# Substitutions in a nanobody modelled against secoisolariciresinol dehydrogenase

The target was secoisolariciresinol dehydrogenase from Fabaceae, in a sequence that may represent only part of the enzyme. The site comprised one face of a helix, a loop near the N-terminus and neighbouring strand residues.

Target sequence: MASVSAVSAFVKRLEGKVAIITGGASGLGAATARLFSKHGAKVVIADIQDDLGLSVAKDLESASYVHCDVTKEEDVENAVNTTVSKHGKLDIMLNNAGISDKIKTSILDKTTTSLILRE

Starting nanobody, 121 residues: DVQLQESGGGSVQAGGSLTLSCTASGLNYRNSFMGWYRQAPGKERELIATILLGDLIKYKDSVQGRFIITRDNTGDNTKSTVTLQMNRLKPEDTAVYYCNTEDVFTERETWGQGTRVTVSS

All structures and effects on binding were computed, and none was tested experimentally. Numbering runs sequentially along each chain rather than following an antibody scheme.

In the starting model, the nanobody's CDR3 lay along the target helix from L28 to H39, while CDR2 covered target L14, I92 and L94. Binder Y37, T50 and N100 hydrogen-bonded to target R13. Each mutant was made from, and compared with, the best design so far, called the reference.

## 1. F33E and K58S

The predicted effect of F33E with K58S was to reduce binding. Binder F33 had rested against target R13, L35 and F36, and binder K58 against target L14, but the mutant could not be placed reliably. A carboxylate would probably suit that largely hydrophobic patch poorly, although neither substitution was tested alone.

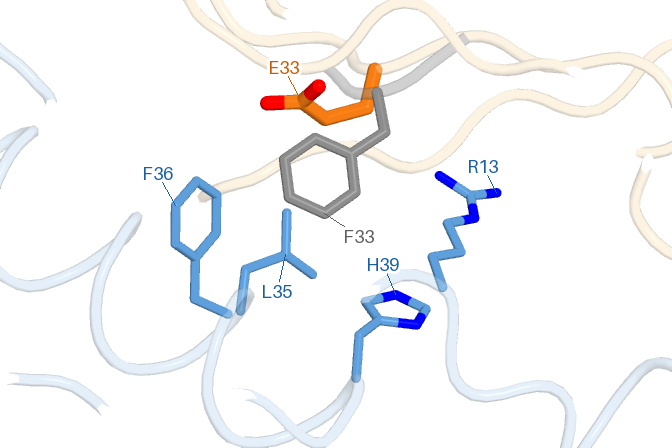
F33E near target R13, L35, F36 and H39, with the old side chain gray, the new one orange and target residues blue. In every panel, a dashed line is a polar contact in that particular model; the text goes by what most predictions agree on, which may be fewer bonds.

## 2. L56F

With L56F, the modelled complex seemed more tightly bound. In CDR2, L56 had touched only target I92, whereas phenylalanine also reached target L14 and S114, suggesting that the broader ring covered this surface better. Binder L53 lost target T32, but binder F33 gained target H39, binder V104 gained target A31, and binder E102 formed a salt bridge with target K38. L56F was carried forward.

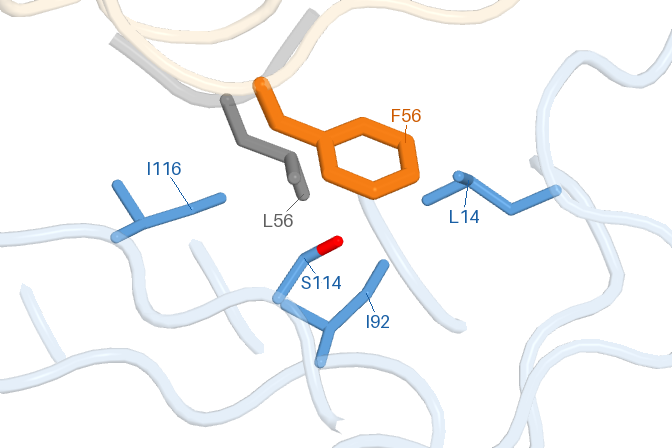
L56F with target L14, I92, S114 and I116.

## 3. E102I

Following E102I, predicted binding was reduced. This CDR3 glutamate had lain against target L35 and H39, pairing with K38 and hydrogen-bonding to H39. Isoleucine merely grazed target F10, and the nanobody adopted a different pose. The lost polar bonds had probably helped fix its position on the helix.

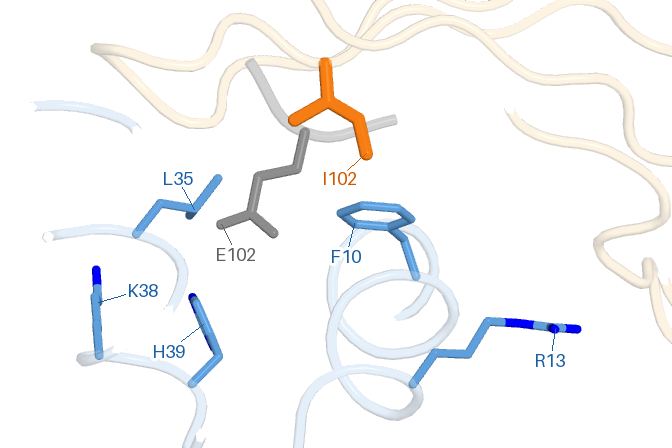
E102I with target F10, R13, L35, K38 and H39.

## 4. L52K

L52K appeared strongly detrimental to predicted binding. The CDR2 leucine had sat against target L14, and the lysine mutant had no dependable binding mode. A positive charge may have been costly beside that hydrophobic residue and the neighbouring target R13.

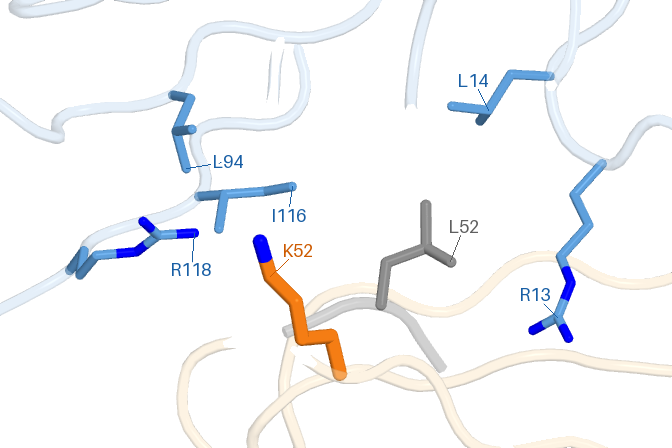
L52K laid onto the reference pose, with target R13, L14, L94, I116 and R118.

## 5. E102T

What E102T produced was much weaker predicted binding. No convincing complex emerged to replace the glutamate's contacts with target L35, K38 and H39. Threonine can hydrogen-bond but is short and neutral, so polarity alone seemed insufficient here.

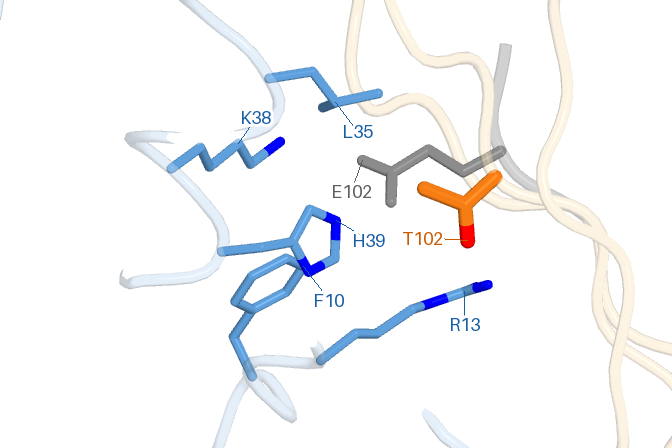
E102T laid onto the reference pose, with target F10, R13, L35, K38 and H39.

## 6. V104M

What V104M did to computed binding was reduce it sharply. In the reference, this CDR3 valine nestled among target A31, T32 and L35, whereas the mutant's placement was uncertain. Methionine is also hydrophobic, but may have been too long to fit against the helix.

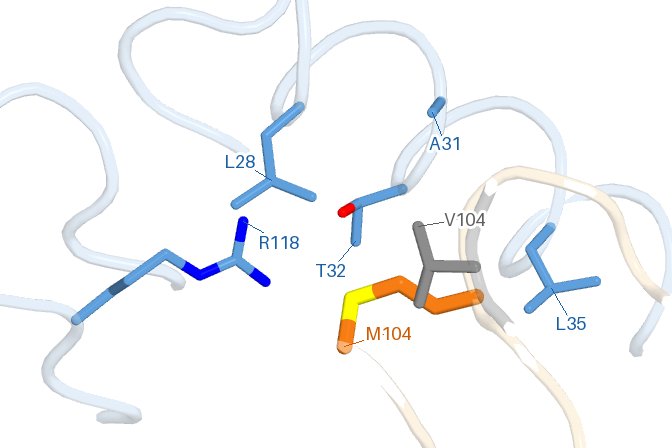
V104M superimposed on the reference pose, with target L28, A31, T32, L35 and R118.

## 7. L52Y

With L52Y, the modelled complex seemed far more loosely bound. As with lysine, replacing the leucine that met target L14 left no trustworthy pose. Since a charged chain and a bulky ring both fared badly, the position probably needed something compact and nonpolar.

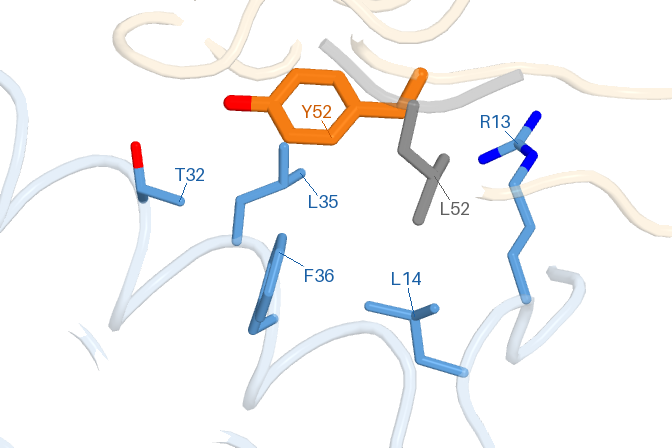
L52Y with target R13, L14, T32, L35 and F36.

## 8. R30N

Following R30N, predicted binding was enhanced. Both arginine and asparagine at this CDR1 position only brushed target R118, so the contacts did not explain the gain. Relief of repulsion between the two arginines was one possibility. R30N joined L56F in the reference.

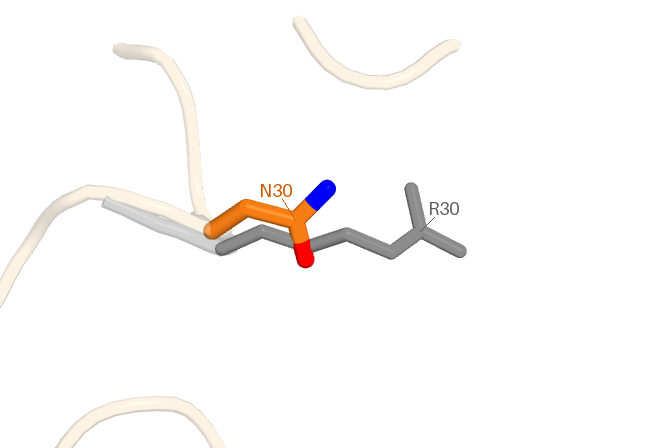
R30N, with no target residue close enough to be drawn.

## 9. E107M

E107M appeared highly detrimental to modelled binding. The CDR3 glutamate had leaned on target L35 and formed a salt bridge with target K38, and the mutant found no well-defined pose. Methionine could not keep that ion pair, although its shape or flexibility might also have mattered.

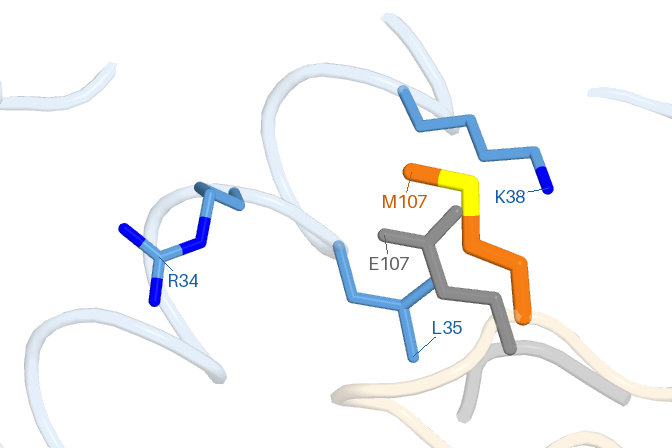
E107M laid onto the reference pose, with target R34, L35 and K38.

## 10. K58Y

K58Y produced much weaker predicted binding. In the reference, this framework lysine hydrogen-bonded to the backbone of target R13, whereas tyrosine lay against target V11. Binder L53 also lost target L94, and binder V104 lost target A31 and T32. The lysine may therefore have helped seat the wider interface.

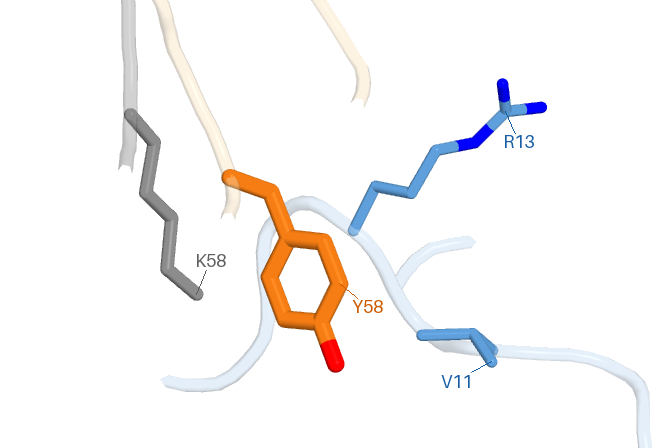
K58Y with target V11 and R13.

## 11. N31Y and K58Y

The computed effect of N31Y with K58Y was to reduce binding. In CDR1, Y31 packed against target L28, which asparagine had scarcely reached. Binder position 58 traded its bond to the target R13 backbone for contact with target K17. Binder L53 gained a backbone hydrogen bond with target R118, while binder L47 and L52 lost target V11 and L14, respectively. The setback was smaller than with K58Y alone, suggesting partial compensation by N31Y, but neither was kept.

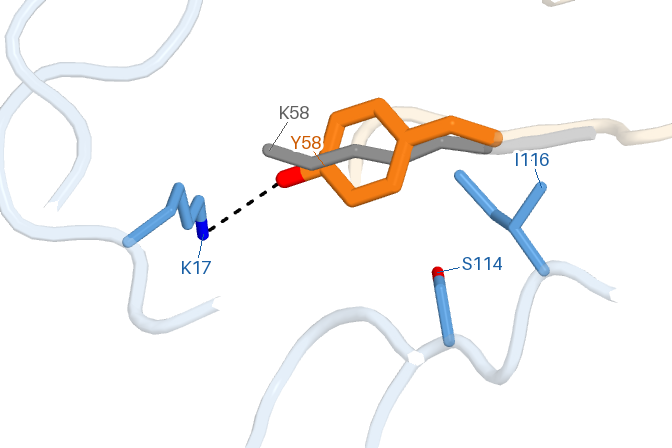
K58Y with target K17, S114 and I116, the old binder laid onto the new pose.

## 12. L53V

With L53V, the complex was predicted to be far more loosely bound. The CDR2 leucine had contacted target L94 and I116, and the mutant could not be positioned with confidence. Valine, one carbon shorter, may have fallen short of that hydrophobic pair.

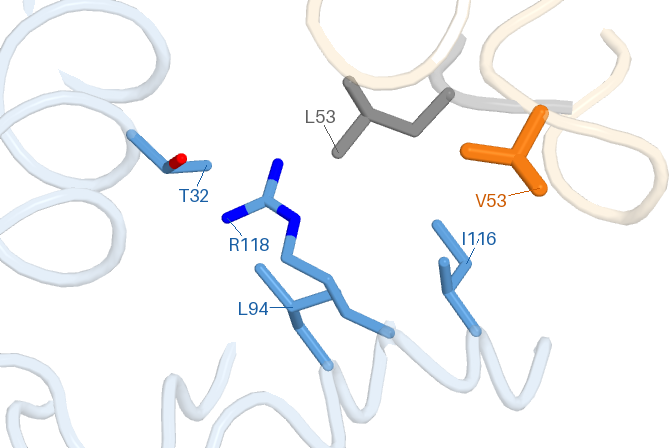
L53V superimposed on the reference pose, with target T32, L94, I116 and R118.

## 13. L53V and E107L

Following L53V with E107L, predicted binding was enhanced. Binder V53 met target F36 instead of L94 and I116. Binder L107 kept the contact with target L35 and replaced the salt bridge to target K38 with a backbone hydrogen bond. Binder N31 and V104 both gained packing against target L28, and N31 hydrogen-bonded to target T32, although binder F56 lost target I116.

Because L53V alone had fared so badly, E107L made the difference in this background, though it was never tested by itself. The charge at binder position 107 was evidently dispensable here, and leucine may have fitted the helix better than methionine had. Both substitutions entered the reference.

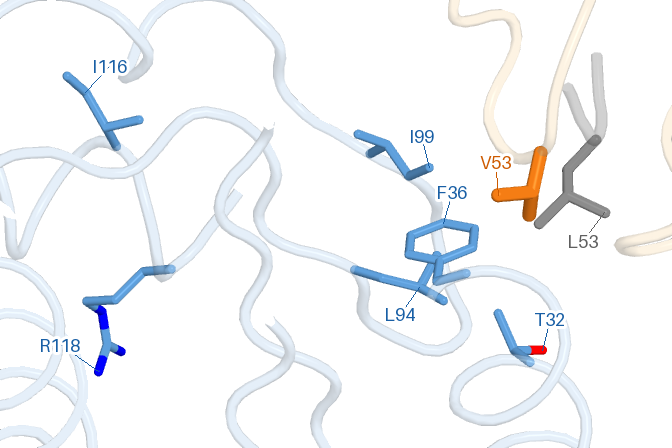
L53V with target T32, F36, L94, I99, I116 and R118.

## 14. G54E

G54E appeared severely detrimental to predicted binding. The CDR2 glycine had no persistent target contact, and the mutant gave no reliable pose, so contacts offered no explanation. The loop may have needed glycine's backbone freedom or lacked room for a charged side chain.

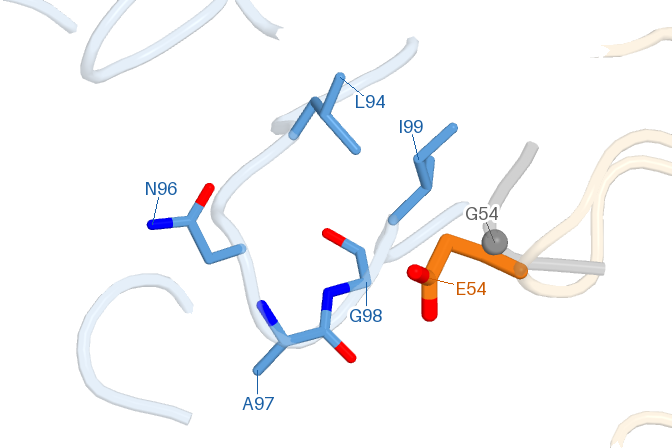
G54E laid onto the reference pose, with target L94, N96, A97, G98 and I99.

## 15. E102N

What E102N produced was far weaker computed binding. Glutamate had still engaged target L35, K38 and H39, while the asparagine mutant had no settled placement. Together with isoleucine and threonine, this suggested a need for glutamate's charge, its reach or both.

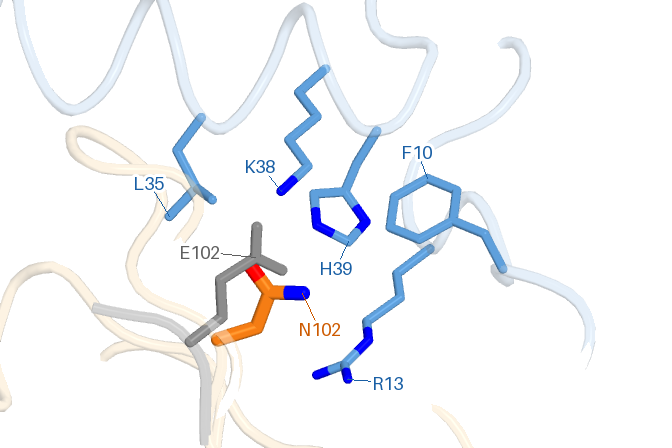
E102N laid onto the reference pose, with target F10, R13, L35, K38 and H39.

## 16. L107S

What L107S did to predicted binding was reduce it greatly. Serine hardly reached target L35 and K38, both of which leucine had engaged, and the pose shifted. Binder N31 lost its hydrogen bond to target T32, and binder L47 and V53 lost their packing against target R13 and F36, respectively. Leucine's nonpolar bulk had probably braced the whole arrangement.

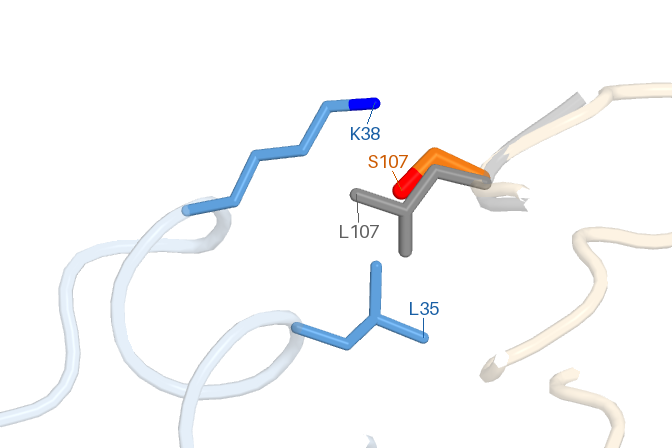
L107S with target L35 and K38.

## What the predictions favored

The best design was mutant 13, carrying R30N, L53V, L56F and E107L. Its predicted binding was far better than that of the starting nanobody, although its interface was modelled with only moderate confidence.

Final sequence: DVQLQESGGGSVQAGGSLTLSCTASGLNYNNSFMGWYRQAPGKERELIATILVGDFIKYKDSVQGRFIITRDNTGDNTKSTVTLQMNRLKPEDTAVYYCNTEDVFTLRETWGQGTRVTVSS

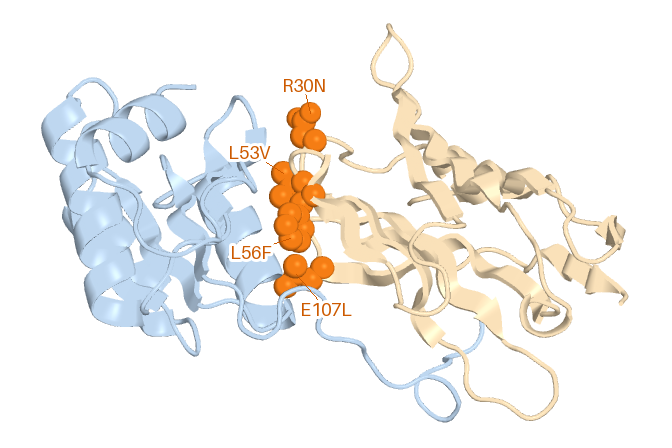
The final complex, with the target pale blue, the binder pale orange and side chains that differ from the start as orange spheres.

Along the target helix, the predictions favored fitted hydrophobic side chains beside one acidic anchor. Binder V104 and F105 covered target L28 and A31, binder F33 and L107 met target L35, and binder E102 engaged target K38 and H39. Leucine at 107 was favored in combination with binder V53, which lay against target F36.

At the target loop, the preferred design surrounded R13 with hydrogen bonds from binder Y37, T50 and N100 and a salt bridge from binder E109, none of which was varied. Binder K58 bonded to that arginine's backbone, while binder L52 and an aromatic F56 covered target L14. At the edge, neutral asparagine was preferred to arginine at binder position 30.

The predictions argued against shorter, neutral replacements for binder E102, lysine or tyrosine at 52, glutamate at 54, tyrosine at 58, methionine at 104, methionine or serine at 107, and the F33E and K58S pair. They also favored judging substitutions in context, since valine at 53 was tolerated only alongside leucine at 107.